The target is a winged helix-turn-helix domain-containing protein from Halobacteria.

Target sequence: MSSTKDSPNTEDSGAYAEDSALTQLLGNGPKVSIIAAFLADPDPEFDYNVTEIADLAGVSRNTVYRHLDDLVDIGVIQKTRESGGSPRYKLNEDNAAAKRMAQLEWDLIDVLYEEE

Starting nanobody, numbered sequentially along the chain: QVQLQESGGGLVQPGGSLRLSCTASESISGVYGQGWYRQISGKERELVARISSFYFFPDYSDSVKGRFTITRDNTKNTVYLQMNSLKRGDTAVYYCNALQYRRNKVRKIWGQGTQVTVSS

Predicted complex (target, then binder):
């Protein structure tokens, strides 16, 4: 059964940032949603292009373009490679602020979500 | 279903050392991180040490910092807690856990616990 227009199925959606712990605390402004997208799929081996970031964050590609350079400049997001002319990005695991954002997300998950 | 099994607990004198192991029954996808918690008798379960899948940047409670070390061996699905300079106040049941967080779904997986007793 395909989803309806008003019935989001999170398993079929790429918007991991929506309803993430971080966005529940800070709201879903563009930069917060982009950071939350990287935190909501914790696989350190994966990087993402702009289309994938937009899908995960639940924002437009143009929104990602407007904010991504700032996040790279601050060092929270890093550009990992250019493959076929398409740059890819991941959370910067060596950046102190990024580490603290990941710790914050963990603490928020502990508070916001019930144990199994 | 995934299970976590702790081992390595026991009785040790103050100043001694123990190494706890936590082995998952199978590889766990979507793991945000893994950690060790402890429950001192009469108190709520508290964080001891944790390590995020994003980073091998450990986080320690102040009471164990400098004495305990958490490490992870992904090839063995195992997380370790090296406990040195043990004190009587470290007596507790130690639980390992894994936190799955993926697509806005949270699952906390707990081991059964292993007793650590520090006694002269």
């Amino acid at each position: 059964m395909s989803s309806t227009k008003d019935s989001p199925n999170t398993e079929d959606s790429g918007a991991y940032a929506e309803d993430s712990a971080l966005t529940q605390l800070l709201g879903n402004g563009p930069k917060v949603s982009i950071i939350a997208a990287f935190l909501a799929d914790p696989d350190p081996e994966f990087d993402y292009n702009v289309t994938e970031i937009a899908d995960l964050a639940g924002v437009s590609r143009n929104t990602v373009y407007r904010h991504l350079d700032d996040l790279v400049d601050i060092g929270v997001i890093q550009k990992t490679r250019e493959s076929g002319g398409s740059p890819r990005y991941k959370l910067n695991e060596d950046n102190a602020a990024a580490k603290r954002m990941a710790q914050l997300e963990w603490d928020l998950i502990d508070v916001l979500y019930e144990e199994e | 279903q995934v299970q976590l099994q702790e081992s390595g607990g026991g009785l040790v004198q103050p100043g001694g050392s123990l190494r706890l192991s936590c082995t998952a029954s199978e590889s766990i996808s979507g793991v945000y991180g893994q950690g060790w918690y402890r429950q001192i008798s009469g108190k709520e379960r508290e964080l001891v040490a944790r390590i995020s899948s994003f980073y091998f940047f450990p986080d320690y409670s102040d009471s164990v910092k400098g004495r305990f070390t958490i490490t992870r061996d992904n090839t063995k699905n195992t997380v370790y807690l090296q406990m040195n300079s043990l004190k009587r106040g470290d007596t507790a049941v130690y639980y390992c856990n894994a936190l799955q967080y993926r697509r806005n779904k949270v699952r906390k997986i707990w081991g059964q616990g292993t007793q650590v007793t520090v006694s002269s």

Nothing was measured; all structures and outcomes here are computed predictions.

The first candidate put leucine in place of Phe57 in the binder's CDR2, and isoleucine in place of both Leu99 and Val106 in CDR3. Phe57 had touched target Lys99 and Gln103, while the CDR3 pair lay against target Trp106, Ile109 and Tyr113. The prediction was an improvement on the starting nanobody, and this became the working design. Leu57 made no lasting contact and both isoleucines kept their predecessors' partners. A closer hydrophobic fit was plausible, but no substitution could be credited alone.

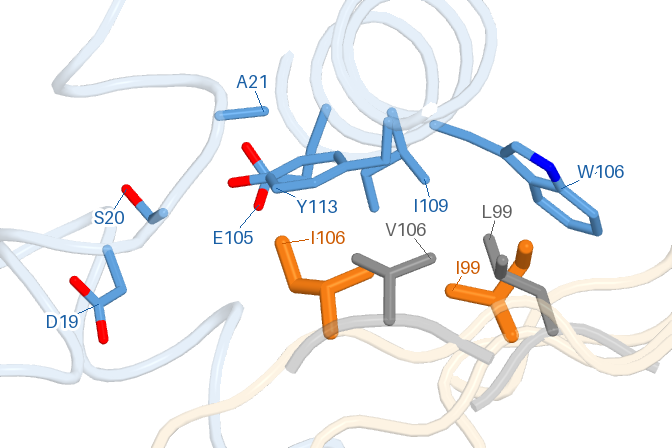
Isoleucines in place of binder Leu99 and Val106 near target Trp106, Ile109 and Tyr113, with old side chains gray, new ones orange and target residues blue. The close-ups each come from a single predicted structure, whose polar contacts are dashed; the description keeps to bonds found in a majority of the models.

Next came arginine in place of Tyr101, a CDR3 residue that touched target Leu39, Ala40, Pro42 and Ile109 and hydrogen-bonded to Glu105. Judged against the working design, its predicted hold was looser. The pose shifted, and arginine reached the backbone of target Tyr16 instead of pairing with Glu105. A flexible, charged chain probably suited this largely nonpolar site less than a ring did.

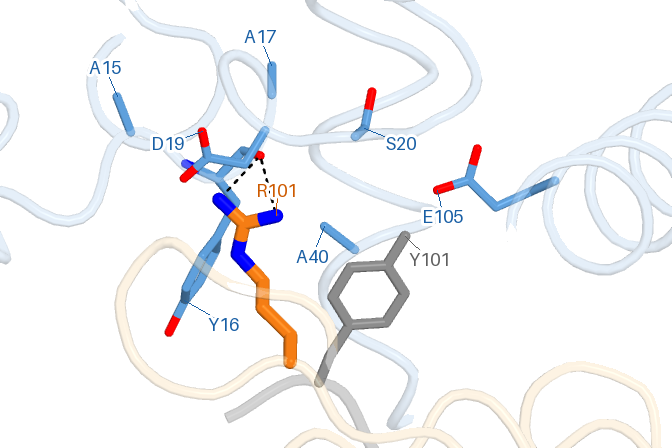
Arginine in place of binder Tyr101, with target Tyr16, Ala40 and Glu105.

The third candidate had tryptophan in place of both Phe54 and Tyr55 in CDR2. Phe54 had touched target Leu39, Pro42, Leu91 and Ala102, and Tyr55 had met Lys99, Ala102 and Gln103. The expected effect on affinity was beneficial, and both were kept. Trp54 added target Phe38, Asp43 and Pro44, while Trp55 spread over Pro44, Leu91 to Glu93, Ala98 and Lys99. The larger rings likely covered this surface more fully.

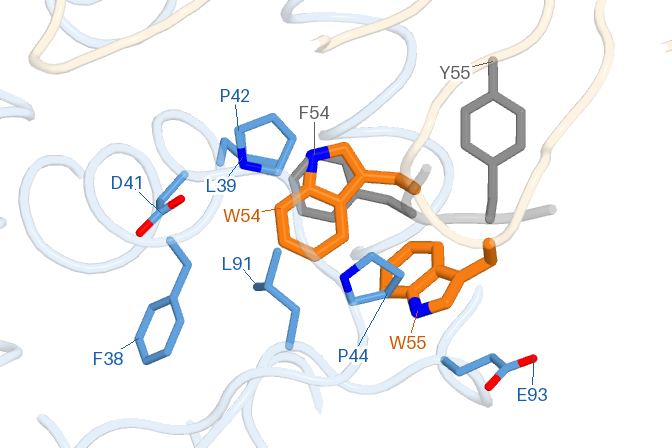
Tryptophans in place of binder Phe54 and Tyr55, with target Phe38, Leu39, Pro42, Pro44, Leu91 and Glu93.

Methionine in place of Arg50 was combined with valine in place of Leu57 and isoleucine in place of Tyr101. Arg50, in CDR2, had lain against target Trp106 and formed a salt bridge with Asp107; Leu57 had touched Lys99, and Tyr101 had bonded to Glu105. The model predicted a large regression. It could not place the binder reliably, so the loss of those polar links was only a possible cause.

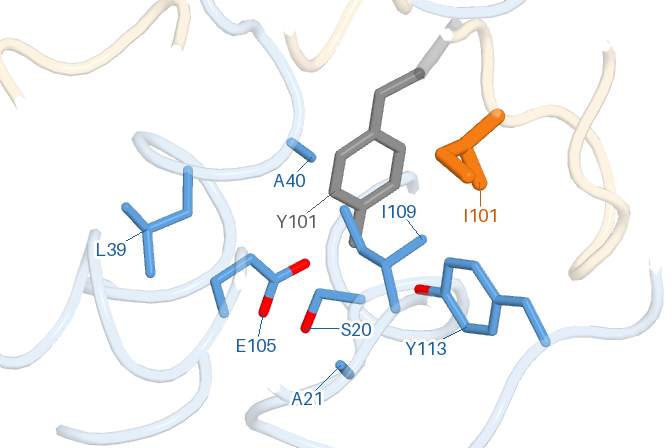
Isoleucine in place of binder Tyr101, with target Ala40, Glu105 and Ile109.

Another candidate carried lysine in place of Tyr32, isoleucine in place of Leu57 and methionine in place of Tyr101. Tyr32, in CDR1, had touched target Pro42, Glu105 and Trp106 and hydrogen-bonded to the Ala102 backbone; the other two sat as before. Its modelled hold was far looser. In a shifted pose, Lys32 bonded to the backbone of target Leu39 and Ala40, Met101 lay on Ile109 and Tyr113, and Ile57 still met Lys99. Losing both tyrosines probably mattered most.

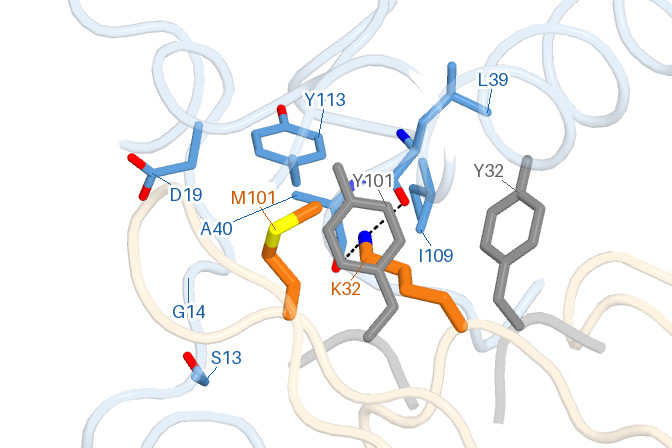
Lysine in place of binder Tyr32 and methionine in place of Tyr101, with target Leu39, Ala40, Ile109 and Tyr113.

Valine went in place of both Ser53, which grazed target Pro42 and Pro44 from CDR2, and Ile106, which touched Ile109 and Tyr113. The predicted effect on affinity was strongly detrimental. Val106 kept the same partners, Val53 found none, and binder Trp55 lost target Pro44. Branching at position 53 may have disturbed the loop, though the smaller residue at 106 could also have contributed.

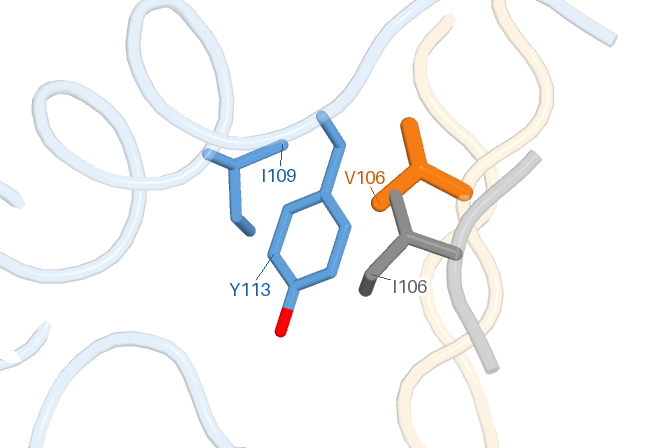
Valine in place of binder Ile106, with target Ile109 and Tyr113.

Valine in place of Tyr32, the ring beside target Pro42, Glu105 and Trp106, was paired with leucine in place of Ser52, a CDR2 residue touching Trp106. This was computed to be a large step back from the working design. The pose moved, leaving Val32 with only target Ala40, while Leu52 met Ala102 and Trp106. Leucine apparently could not make up for the missing ring and its hydrogen bond.

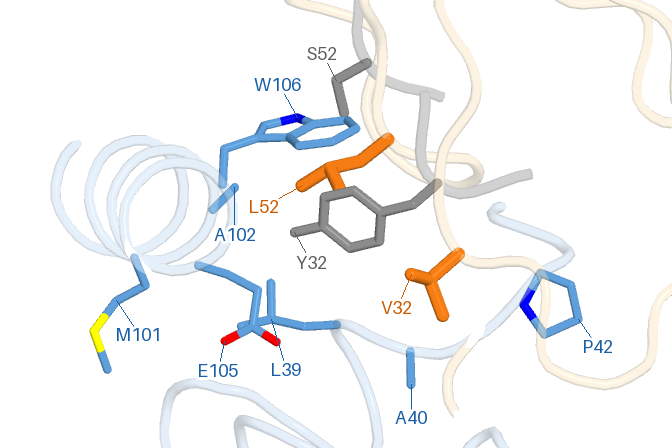
Valine in place of binder Tyr32 and leucine in place of Ser52, with target Ala40, Ala102 and Trp106.

Lysine was then tried in place of Trp55, which spanned target Pro44, Leu91 to Glu93, Ala98 and Lys99. The predicted hold was neither firmer nor looser, and tryptophan stayed. Lys55 touched only target Glu93, hydrogen-bonding to it through its own backbone. The broad ring thus seemed dispensable, hinting that Trp54 had supplied more of the earlier gain.

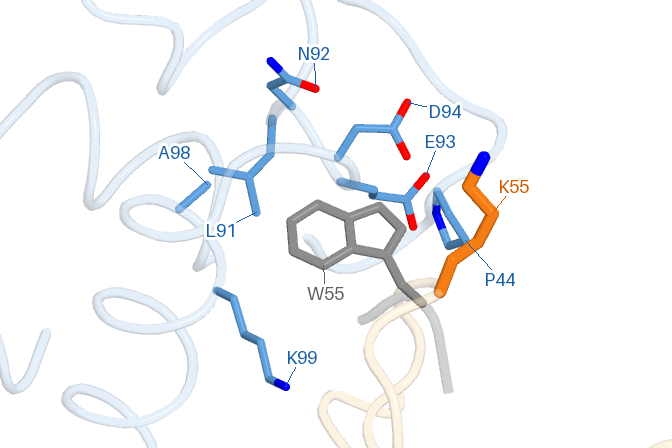
Lysine in place of binder Trp55, with target Pro44, Leu91, Glu93 and Lys99.

Phenylalanine in place of Tyr101 removed the hydroxyl from a residue that touched target Ala40 and Ile109 and bonded to Glu105. The expected effect on affinity was severely detrimental. Phe101 lay against target Tyr16 and Ala40, away from Glu105 and Ile109. This lone substitution suggested that the hydroxyl anchored the ring.

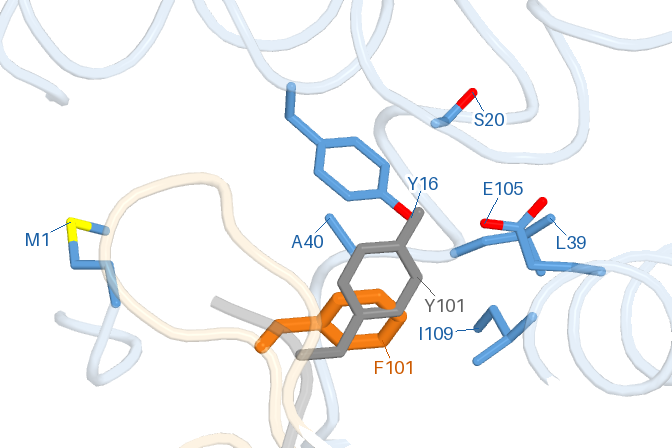
Phenylalanine in place of binder Tyr101, with target Tyr16, Ala40, Glu105 and Ile109.

The tenth candidate had threonine in place of Pro58, a CDR2 residue just brushing target Gln103, and arginine in place of Asn104, a CDR3 residue bonded to the Tyr16 and Ala17 backbone. It was a predicted improvement and became the working design. Arg104 formed a salt bridge with target Asp19 and bonded to the Asp12 backbone. Thr58 stayed peripheral, but binder Leu57 and Asp59 now engaged target Gln103. A positive charge suited the acidic N-terminal stretch, though either substitution might have been responsible.

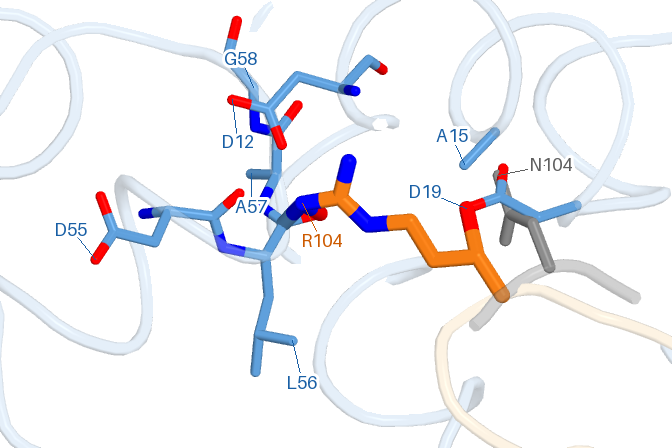
Arginine in place of binder Asn104, with target Asp12, Ala15 and Asp19.

Glycine in place of Ser52, which touched target Trp106, came with tryptophan in place of Ser53, at the edge of Pro42 and Pro44. Against the working design, the computed hold was much looser. Neither new residue made more than glancing contact, and binder Trp55 lost target Pro44 and Asn92. The loop may have been distorted.

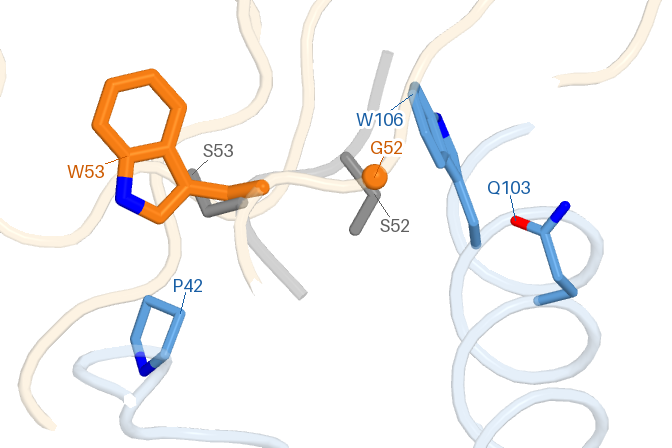
Glycine in place of binder Ser52 and tryptophan in place of Ser53, with target Pro42 and Trp106.

Tryptophan in place of Ser53 was also paired with methionine in place of Gln34, a CDR1 residue that skimmed target Trp106. The predicted effect on affinity was again strongly detrimental. Met34 remained marginal, Trp53 had no stable partner, and binder Ser52 and Trp54 lost target Trp106 and Ala102 respectively. The added bulk seemed to unsettle neighbouring residues.

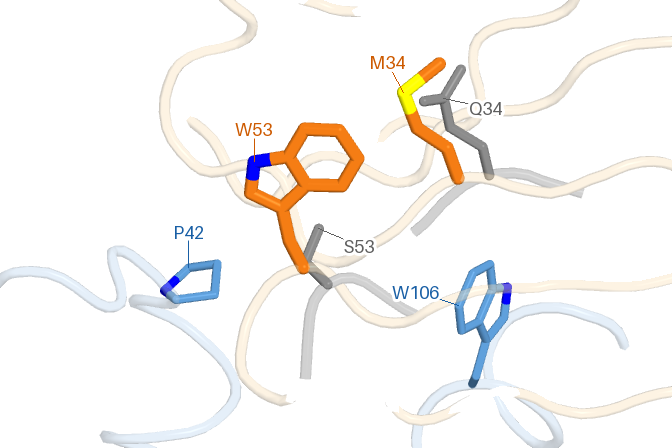
Methionine in place of binder Gln34 and tryptophan in place of Ser53, with target Pro42 and Trp106.

Methionine in place of Gln34 returned with aspartate in place of Gly30, a CDR1 residue on the fringe of target Asp41 and Pro42. No real change from the working design was predicted, and neither was kept. Both new side chains stayed marginal. Since Met34 appeared tolerable here, Trp53 was the likelier cause of the preceding loss.

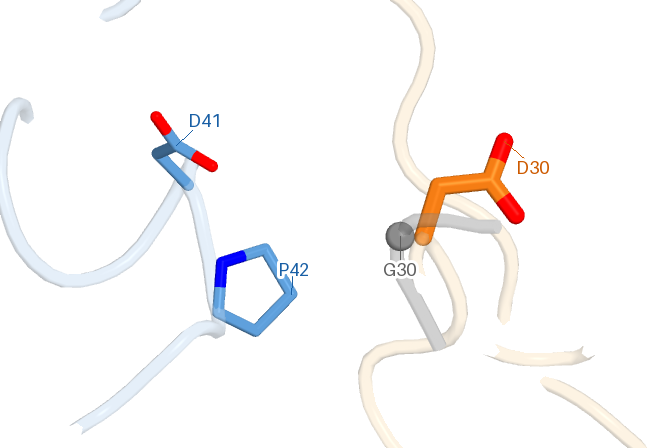
Aspartate in place of binder Gly30, with target Asp41 and Pro42.

The next candidate put glycine in place of Tyr32, arginine in place of Ser52 and phenylalanine in place of Trp55. Tyr32 and Ser52 had both touched target Trp106, and Trp55 had covered the patch around Leu91. The modelled hold was far looser. Gly32 made no lasting contact, and Phe55 retained only target Leu91 and Glu93. Arg52 took over the bond to the Ala102 backbone and formed a salt bridge with Glu105, but these links probably could not replace the tyrosine ring.

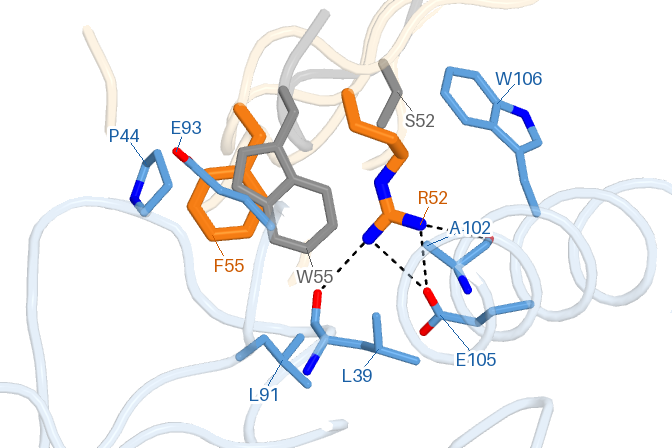
Arginine in place of binder Ser52 and phenylalanine in place of Trp55, with target Leu91, Glu93, Ala102 and Glu105.

Aspartate went in place of Phe56, a CDR2 residue with no consistent target contact. The expected effect on affinity was beneficial, and it joined the working design. Asp56 had no partner either, and binder Arg104 lost its salt bridge to target Asp19, so the contacts did not explain the gain.

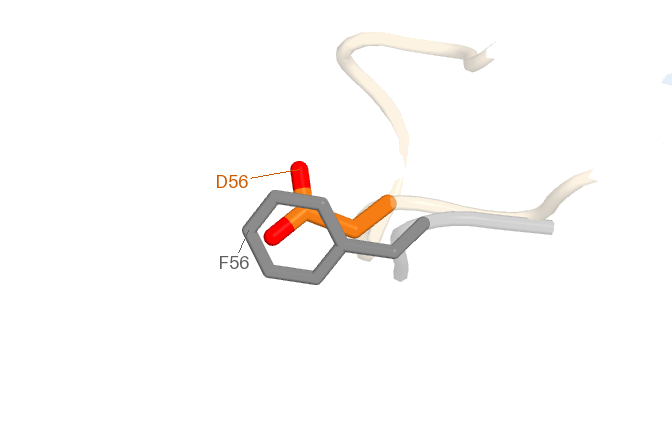
Aspartate in place of binder Phe56, with no target residue near enough to draw.

Leucine in place of Tyr32 was tried with alanine in place of Gly33. The tyrosine had touched target Leu39, Pro42, Ala102, Glu105 and Trp106, while the glycine only grazed Trp106. A large regression was predicted. Ala33 settled against target Trp106, but Leu32 kept only Pro42, and binder Tyr101 lost its bond to Glu105. Hydrophobicity alone seemed insufficient at position 32.

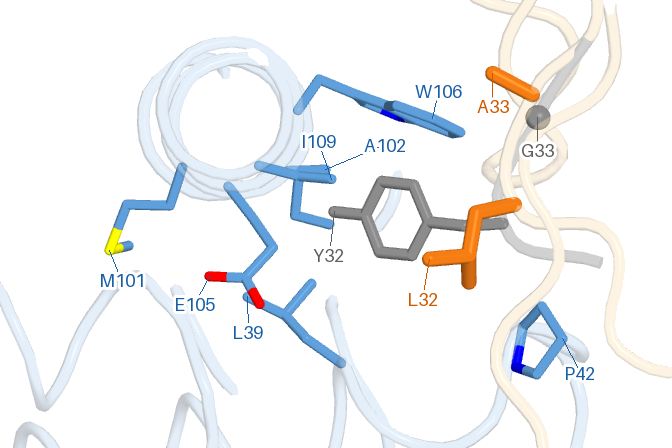
Leucine in place of binder Tyr32 and alanine in place of Gly33, with target Pro42, Glu105 and Trp106.

Lysine in place of Arg50, the partner of target Trp106 and Asp107, was combined with proline in place of Arg107, a CDR3 residue just reaching target Glu116. The predicted hold was much looser than the working design's. Lys50 kept the salt bridge but left Trp106, Pro107 made no regular contact, and binder Tyr32 lost several partners. Arginine's flat guanidinium may have been needed against the tryptophan, or proline may have strained CDR3.

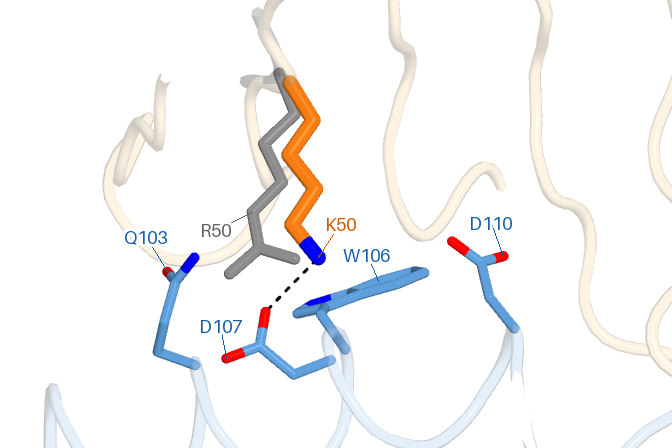
Lysine in place of binder Arg50, with target Trp106 and Asp107.

The best design was the one that added Asp56, and it also carried Trp54, Trp55, Leu57, Thr58, Ile99, Arg104 and Ile106. It was predicted to bind far better than the starting nanobody, with a confidently modelled interface.

Final sequence: QVQLQESGGGLVQPGGSLRLSCTASESISGVYGQGWYRQISGKERELVARISSWWDLTDYSDSVKGRFTITRDNTKNTVYLQMNSLKRGDTAVYYCNAIQYRRRKIRKIWGQGTQVTVSS

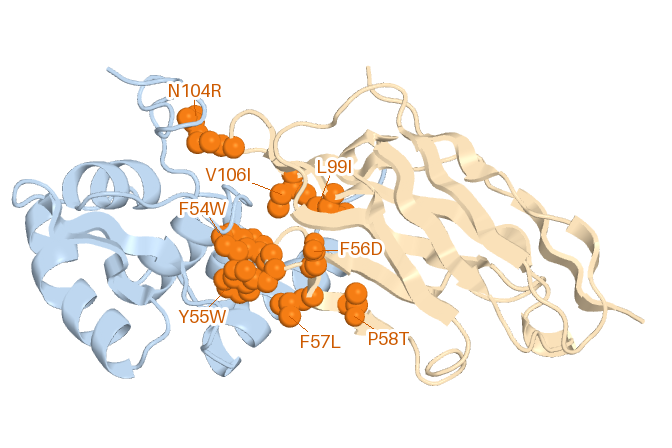
The final complex, with the target pale blue, the binder pale orange and side chains differing from the start as orange spheres.

The predictions favored a binder that gripped the target's helix from Ala102 to Asp110 and the adjoining surface around Leu39 and Pro42. Tyrosines at binder positions 32 and 101 supplied both rings and hydrogen bonds, to the target's Ala102 backbone and Glu105 respectively. Every candidate replacing either fared worse, although only position 101 was tested alone. The favored binder also had a large aromatic at 54 against target Phe38, Leu39 and Leu91, isoleucines at 99 and 106 around target Ile109, and arginine at 50 against target Trp106 and Asp107. Arg104 suited the acidic N-terminal stretch, finally pairing with target Asp12. Position 55 tolerated lysine, and aspartate helped at 56 for no evident reason. The predictions argued against removing either tyrosine or its hydrogen bond and, less firmly because other substitutions came along, against replacing binder Arg50 or Ser52 or enlarging Ser53.